The starting design was an 84-residue minibinder that sat against Longitudinals lacking protein-like from Drosophila melanogaster, with its third strand paired along a target strand and its first helix lying alongside. All structures and outcomes here were computed rather than measured, and real binding may differ.

Target sequence: MMSSDQQFFLKWNDFQTNMVTSFRHLRDEKSFTDVTLACEGQTCKAHKMVLSACSPYFKALLEENPSKHPIIILKDVSYIHLQAILEFMYAGEVNVSQEQLPAFLKTADRLKVKGLAETPSSIKREG

Starting binder: SPMIKRIIIRYNKEKKQYEIYFFDENGNEVDYEKANREYSDVPSDPGEIYFSLDDDGILVIPEKYLDKVIDFFKKNGYEVELIQ

Modelled complex:
């Protein structure tokens, strides 16, 4: 006589949307932020986990420099492009003007941002 | 934003770390977030992090980069004092 092993499938519809919204909220509130990015005389705070998950460049840099709250200086990176890259890492999408797109993509390539480096098909025209 | 004139780097013997502080032309301390222009222009090699925050939010320089940071600020016209 075999016992039945009942399992229940539970699914959170909109899980991805809820997680994206939650992490963006944490960043905007500066909750649990543990890294500061600096360029052009401006700073913004972020999460090591998100940077590392979305960028092998940041992952290697942060693993090699294990301080509690490092400040990463990004030479020759414009602040507007840094903000756009962070939005892309946290939300999976971002709007960039046609004029700014080449420099933005060059910066994303330097930072090895997953989904932007080596993958032109991730770019869609808006408008 | 304040015009930074003087930089003091102090060795904290209890924490065994070099702490950096920024002061305006009137001698008032300026928070590191408001002084970010000064430290964000410090040139760095790939893979080097010259600054970090400790648990109390104090800006810290690793000892191995101390001379590079001091030289940069002196060359850029800041009054730099090292207190050990």
């Amino acid at each position: 006589m075999m016992s039945s092993d009942q399992q229940f499938f539970l699914k959170w519809n909109d899980f991805q949307t809820n997680m994206v919204t939650s992490f963006r909220h944490l960043r905007d509130e500066k909750s649990f932020t543990d890294v500061t990015l600096a360029c052009e005389g401006q700073t913004c705070k972020a999460h090591k986990m998100v940077l590392s998950a979305c960028s092998p460049y940041f992952k290697a840099l942060l693993e090699e420099n294990p301080s509690k709250h490092p400040i990463i200086i990004l030479k020759d990176v414009s602040y507007i492009h840094l903000q756009a890259i962070l939005e892309f890492m946290y939300a999976g999408e971002v709007n960039v003007s046609q004029e700014q797109l080449p420099a933005f993509l060059k910066t994303a390539d330097r930072l090895k941002v997953k989904g932007l480096a080596e993958t032109p098909s991730s770019i869609k025209r808006e408008g | 934003s304040p015009m930074i004139k003087r930089i003091i780097i102090r060795y904290n013997k209890e924490k065994k770390q070099y702490e950096i502080y920024f002061f305006d032309e009137n001698g008032n301390e300026v928070d590191y977030e408001k002084a970010n222009r000064e430290y964000s222009d410090v040139p760095s090699d790939p893979g080097e992090i010259y600054f970090s925050l400790d648990d109390d939010g104090i800006l810290v320089i690793p000892e191995k980069y101390l001379d590079k940071v001091i030289d940069f600020f002196k060359k850029n016209g800041y009054e730099v004092e090292l207190i050990q």

Binder Phe51 and Leu53 formed backbone hydrogen bonds with target Ile71 and His69, respectively, while binder Ile49 covered target Leu61, Asn65 and Pro70. The binder's helix reached target Gly41, Thr43, Lys45 and Ile71, and binder Asp55 formed a salt bridge with target Lys68. Each candidate carried one swap in the binder and was compared with the parent, the best design up to that point.

## Candidate 1: p.Asn36Gln

The swap p.Asn36Gln seemed not to matter for predicted binding. In the binder's first helix, Asn36 had rested against target Thr43. The longer glutamine kept that contact and added hydrogen bonds to target Thr43 and the Gly41 backbone. However, the pose shifted and binder Tyr32 left target Ile71, perhaps cancelling the gain. The parent stayed.

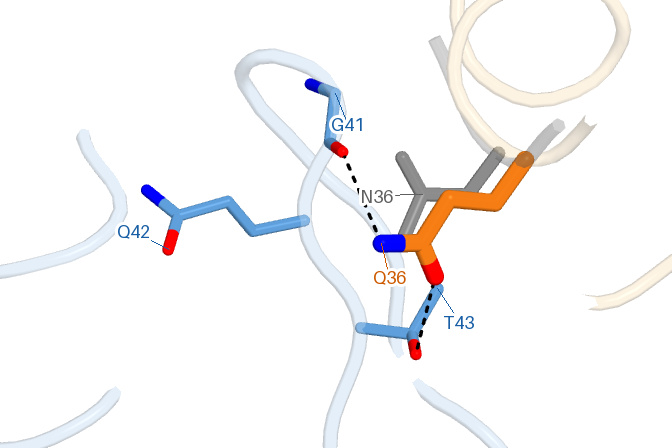
The site of p.Asn36Gln, with the old side chain in gray, the new one in orange, and target Gly41, Gln42 and Thr43 in blue. Dashes in these pictures mark polar contacts in a single prediction; the text counts only contacts that most of the models share.

## Candidate 2: p.Asp41Gly

Variant p.Asp41Gly gave a probable loss of predicted affinity and was set aside. Neither residue at this first-helix position touched the target steadily, and binder Ser44 even gained contacts with target Ile73. The contacts did not explain the result, though glycine's flexibility may have destabilized the helix.

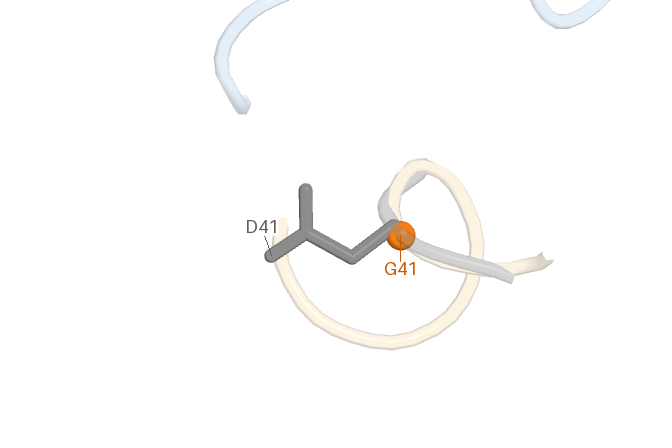
The site of p.Asp41Gly, with no target residue close enough to draw.

## Candidate 3: p.Asp55Glu

In the screen, p.Asp55Glu was predicted to leave binding about unchanged and was not kept. Glutamate preserved the charge of this binder loop but lost the salt bridge to target Lys68. Elsewhere, binder Asn36 reached target Ile73 as binder Phe51 left it, and binder Arg37 hydrogen-bonded to target Thr43. The bridge was apparently either minor or compensated.

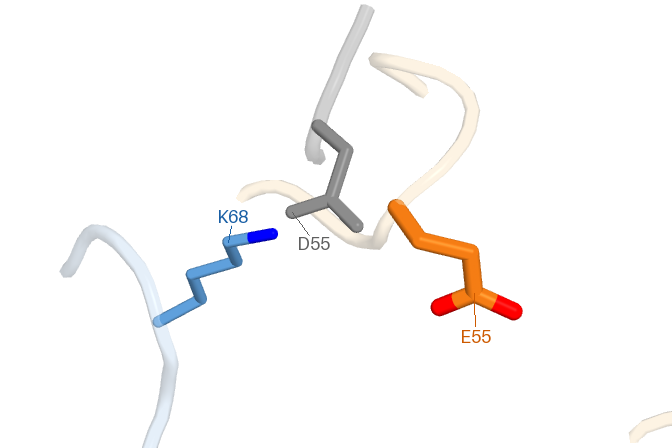
The swap p.Asp55Glu beside target Lys68.

## Candidate 4: p.Val42Leu

Modelled binding seemed indifferent to p.Val42Leu, so the parent remained. Valine in this binder loop had made no steady target contact. With leucine, the backbone hydrogen-bonded to target Lys75 and binder Ile49 met target Ile73, but binder Asp55 lost its bridge to target Lys68, suggesting an even trade.

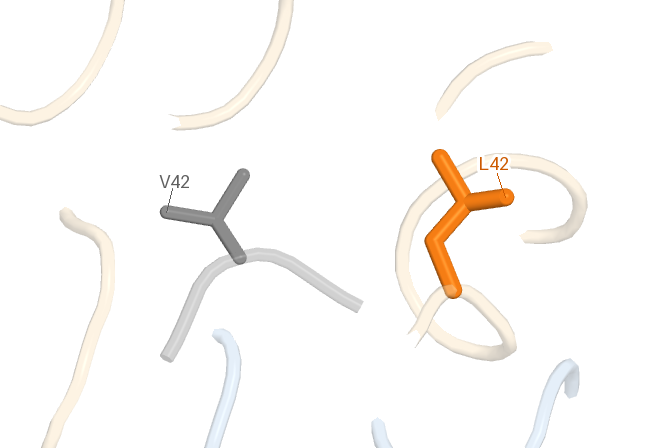
The swap p.Val42Leu, with the old binder laid onto the new pose and no target residue near enough to draw.

## Candidate 5: p.Ser52Leu

For p.Ser52Leu, predicted affinity fell, and the swap was dropped. Ser52, in the binder's third strand, had only grazed target Ser67, His69, Pro70 and Ile71. With leucine, the binder could not be placed reliably. A bulky side chain may have lacked room beside the paired strands.

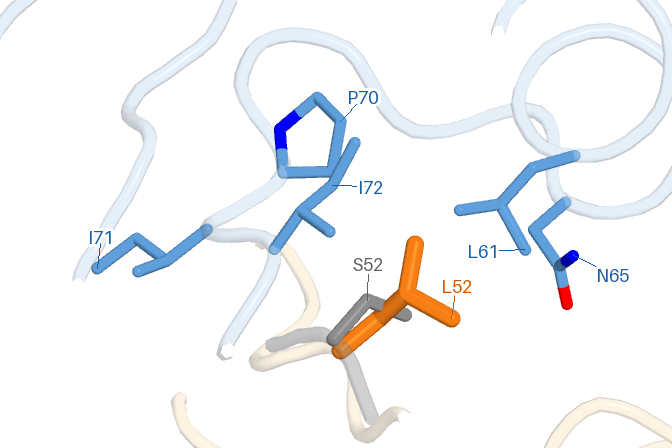
The swap p.Ser52Leu near target Leu61, Asn65, Pro70, Ile71 and Ile72, with the old binder laid onto the new pose.

## Candidate 6: p.Ile49Ala

The swap p.Ile49Ala was predicted to weaken binding and was discarded. Isoleucine had reached from the binder's third strand to target Leu61, Asn65 and Pro70, whereas the alanine variant had no dependable placement. A methyl group was probably too small to cover this largely nonpolar patch.

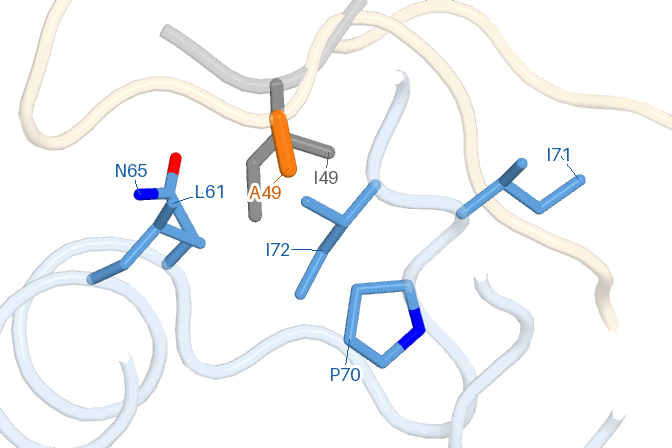
The swap p.Ile49Ala with target Leu61, Asn65, Pro70, Ile71 and Ile72.

## Candidate 7: p.Asn36Ile

In the model, p.Asn36Ile seemed to help binding, and this candidate became the parent. Where asparagine had leaned on target Thr43, isoleucine settled against target Ile71 and Ile73. Polar glutamine had brought no net gain at the same helix position, so burying these nonpolar side chains appeared more useful than adding hydrogen bonds.

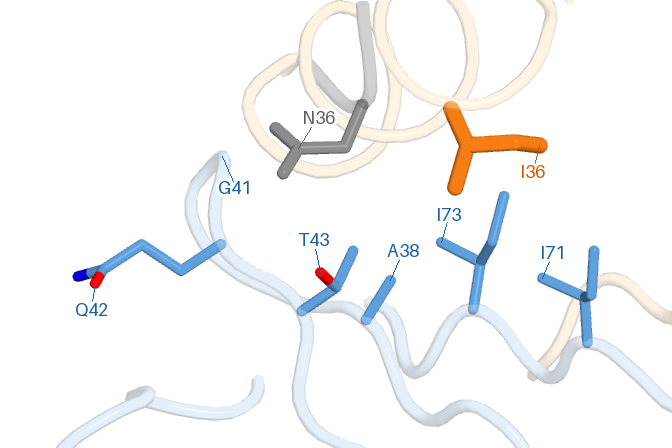
The swap p.Asn36Ile among target residues including Thr43, Ile71 and Ile73.

## Candidate 8: p.Tyr50Phe

Variant p.Tyr50Phe roughly matched the parent in predicted affinity and was not adopted. In this parent, binder Tyr50 lay against target Leu61, Asn65, Pro70 and Ile72, largely the patch its strand neighbour Ile49 had covered at the start. Phenylalanine retained that packing but lost hydrogen bonds to target Ser67 and the Asn65 backbone. Those bonds may have offered little advantage over bonds to water.

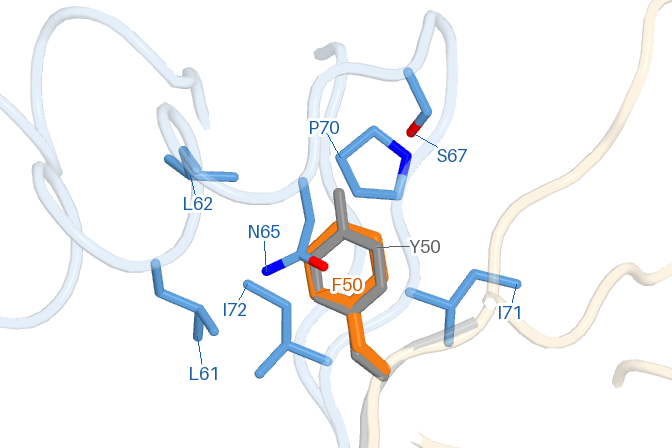
The swap p.Tyr50Phe among target residues including Leu61, Asn65, Ser67, Pro70 and Ile72.

## Candidate 9: p.Gly47Glu

The screen predicted essentially unchanged binding for p.Gly47Glu, leaving the parent in place. The backbone of this binder loop residue hydrogen-bonded to target Lys75 and Arg110 in both versions. Glutamate also leaned against target Lys75, but formed no salt bridge despite the nearby positive charges.

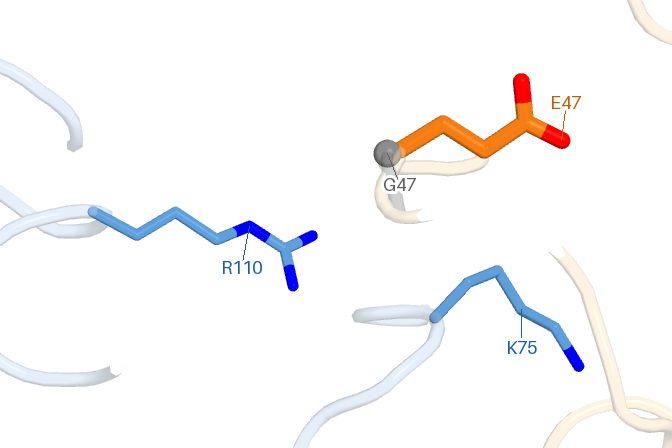
The swap p.Gly47Glu beside target Lys75 and Arg110.

## Candidate 10: p.Phe51Leu

The swap p.Phe51Leu seemed to improve predicted binding and was carried forward with Ile36. Leucine kept the strand's backbone bond to target Ile71 but gave up the ring's contact with target Ile73, and binder Leu53 lost its packing against target Ile71. These losses did not explain the gain. Possibly the smaller side chain fitted more easily beside binder Ile36.

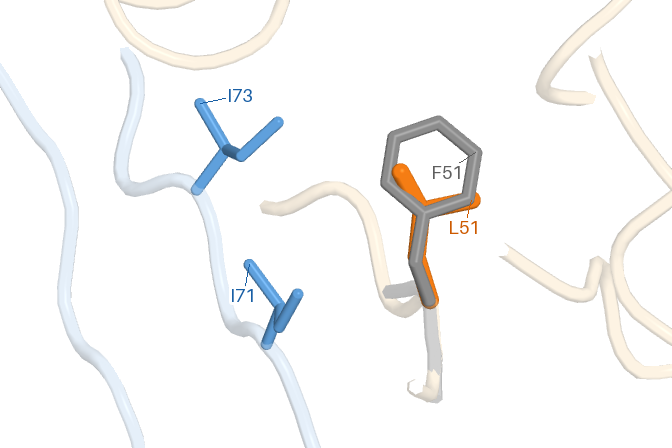
The swap p.Phe51Leu with target Ile71 and Ile73.

## Candidate 11: p.Pro46Asp

Variant p.Pro46Asp brought a slight gain in predicted affinity and became the parent. Proline in this binder loop had rested on target Asp76, whereas aspartate only brushed target Lys75. Binder Ser44 and Ile49 gained contact with that lysine as binder Phe72 lost it, and binder Leu53 settled against target His69. The benefit may have come from letting the loop rearrange.

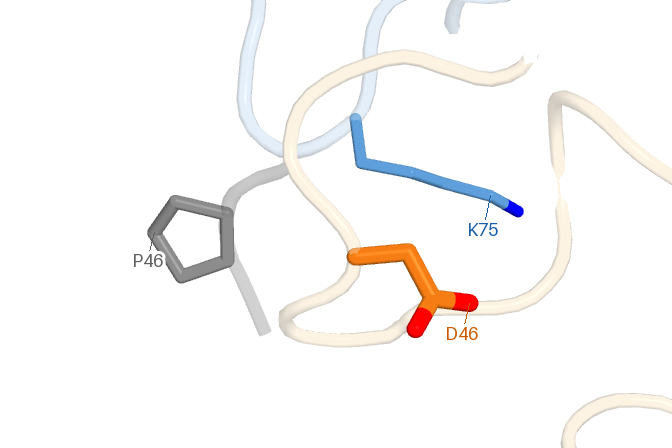
The swap p.Pro46Asp near target Lys75, with the old binder laid onto the new pose.

## Candidate 12: p.Gly47Pro

Binding was predicted to weaken with p.Gly47Pro, which was rejected. The loop's backbone bonds to target Lys75 and Arg110 survived, but binder Ile49 lost its packing against target Ile73 and Lys75, as did binder Leu53 against target His69. New contacts, including a salt bridge from binder Glu33 to target Lys45, did not compensate. Since glutamate had been tolerated here, proline's rigid backbone was the likelier problem than side-chain size.

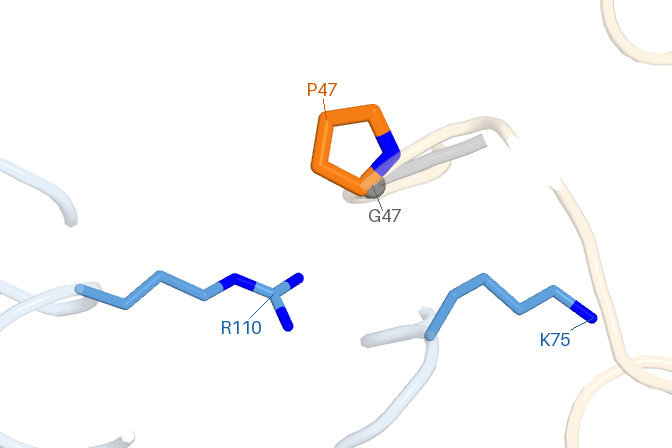
The swap p.Gly47Pro beside target Lys75 and Arg110.

## Candidate 13: p.Glu48Ile

The swap p.Glu48Ile seemed to hurt modelled binding and was not kept. Glu48, in the binder's third strand, had hydrogen-bonded to target Tyr57 and touched target Leu61. Isoleucine instead nestled against target Tyr57, Ile72 and Leu74. Meanwhile, binder Tyr32, Ile36 and Gly47 lost contacts with target Ile71, Ile73 and Arg110, respectively. The new nonpolar packing apparently could not repay the missing hydrogen bond and the wider disturbance.

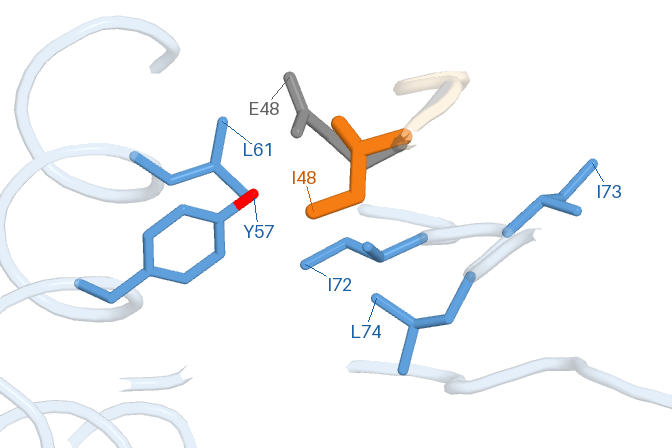
The swap p.Glu48Ile with target Tyr57, Leu61, Ile72, Ile73 and Leu74.

## Candidate 14: p.Leu51Ile

For p.Leu51Ile, predicted affinity stayed about level, and leucine was retained. Both residues made the same backbone bond to target Ile71. The binder's helix gained contacts with target Gln42 and Thr43, while binder Leu53 lost packing against target His69 and Ile71. Either aliphatic isomer seemed to suit this strand position.

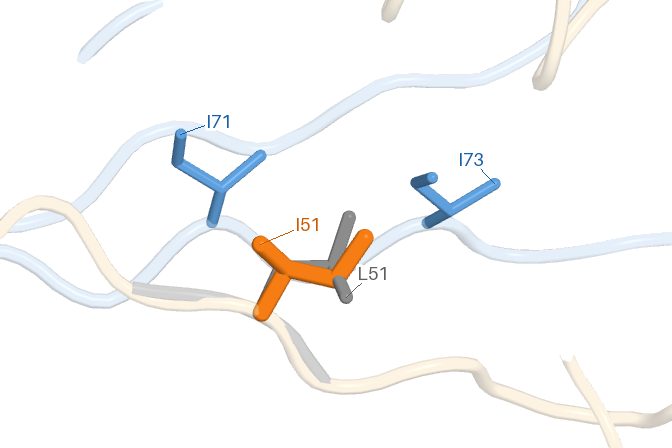
The swap p.Leu51Ile with target Ile71 and Ile73.

## Candidate 15: p.Tyr50Ser

In the screen, p.Tyr50Ser was predicted to leave binding much as it was, so tyrosine stayed. Serine hydrogen-bonded to target Asn65 but gave up the ring's packing against target Leu61, Asn65, Pro70 and Ile72, along with the bond to target Ser67. Binder Asp45 also approached the like-charged target Asp76. The contacts did not explain why so much could be removed from this strand at so little cost.

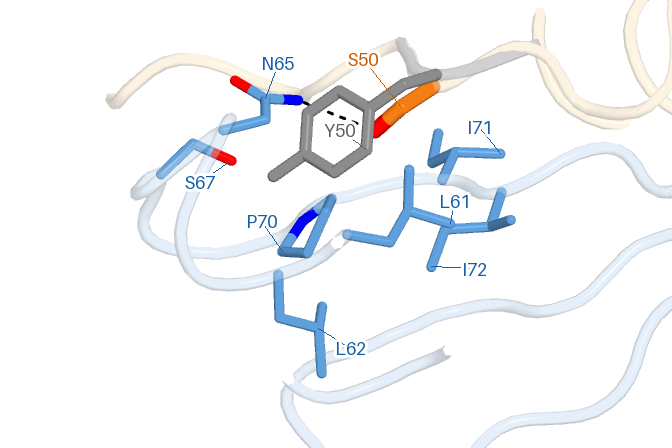
The swap p.Tyr50Ser among target residues including Leu61, Asn65, Ser67, Pro70 and Ile72.

## Candidate 16: p.Ser40Gly

The swap p.Ser40Gly seemed to make little difference to computed binding and was not adopted. Ser40, in the binder's first helix, had touched target Ala38 and Cys39 and hydrogen-bonded to the backbones of target Glu40 and Gly41. Glycine kept only the backbone bond to target Glu40. Binder Leu53 also lost packing, while binder Lys64 gained contacts with target Glu64 and Asn65. The serine side chain appeared dispensable.

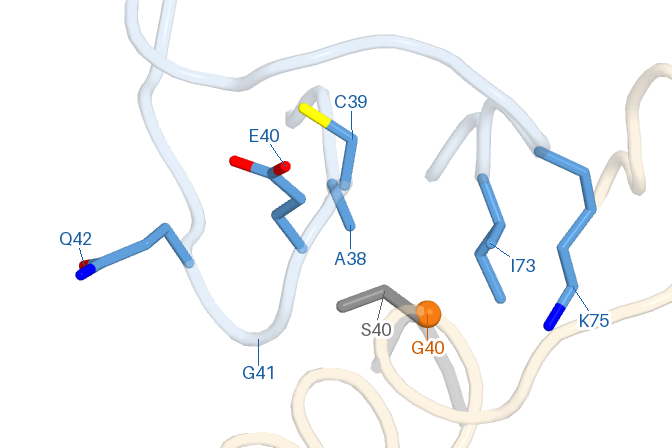
The swap p.Ser40Gly among target residues including Ala38, Cys39, Glu40 and Gly41.

## Candidate 17: p.Ser40His

Variant p.Ser40His lost predicted affinity and was dropped. Histidine kept none of serine's contacts, not even the backbone bond to target Glu40. Binder Tyr39 took over that target segment, while binder Ile36 left target Ile71 and Ile73 and binder Arg37 left target Gly41. Given the tolerance for glycine, histidine was probably too large and displaced the helix.

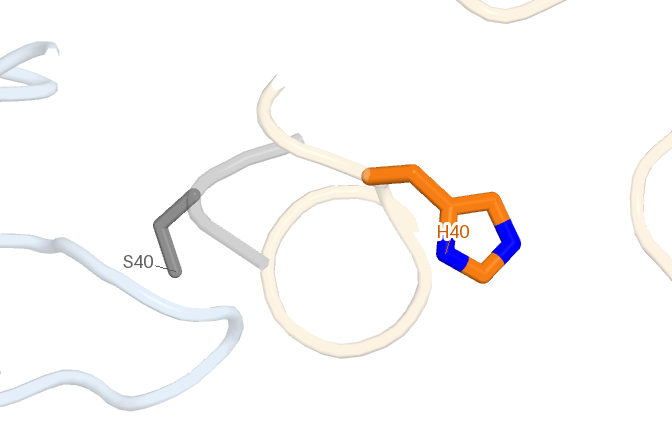
The swap p.Ser40His, with the old binder laid onto the new pose and no target residue near enough to draw.

## Candidate 18: p.Asp55Tyr

Binding was predicted to remain about the same with p.Asp55Tyr, and the parent stood. Tyrosine replaced the loop's salt bridge to target Lys68 with packing against the same lysine. Among other shifts, binder Arg37 met target Gln42, and binder Ser44 and Ile49 left target Lys75. As with glutamate here, the bridge seemed optional.

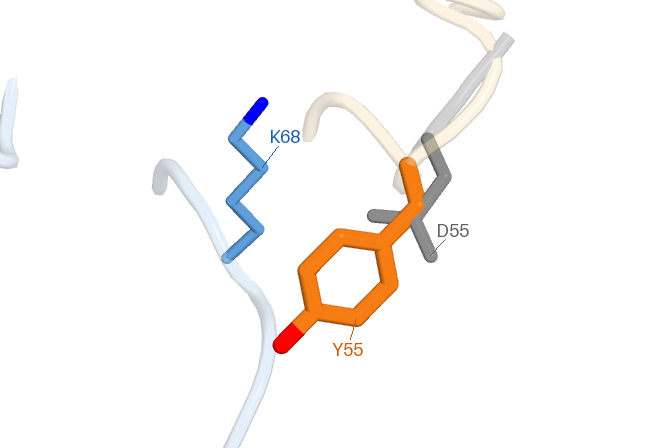
The swap p.Asp55Tyr beside target Lys68.

## The best design and what the target favored

The best design carried p.Asn36Ile/p.Pro46Asp/p.Phe51Leu. It ranked far above the start in predicted binding, and its interface was modelled with confidence.

Final binder: SPMIKRIIIRYNKEKKQYEIYFFDENGNEVDYEKAIREYSDVPSDDGEIYLSLDDDGILVIPEKYLDKVIDFFKKNGYEVELIQ

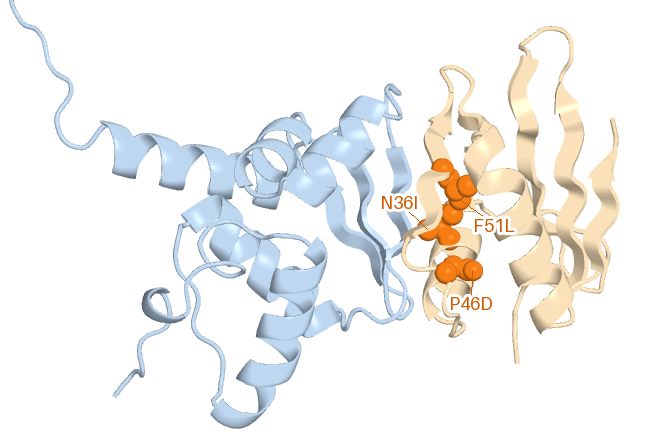
The whole final complex, with the target in pale blue, the binder in pale orange and the side chains of p.Asn36Ile/p.Pro46Asp/p.Phe51Leu as orange spheres.

The predictions favored a binder that paired its backbone with the target's, through binder Gly47, Ile49, Leu51 and Leu53 opposite target Lys75, Ile73, Ile71 and His69. Along this stretch, they preferred leucine or isoleucine to phenylalanine at binder position 51, and a glutamate able to bond with target Tyr57 to isoleucine at 48. In the adjoining loop, aspartate slightly outdid proline at 46. The binder's helix did best with a nonpolar residue at 36, covering target Ile71 and Ile73, and a small one at 40, allowing a close approach to target Glu40.

Binder positions 50 and 55 tolerated quite different side chains despite their contacts. The swaps predicted to be worth avoiding were those that added bulk at 40, put proline at 47 or isoleucine at 48 and, at least in the starting pose, put leucine at 52, alanine at 49 or, probably, glycine at 41.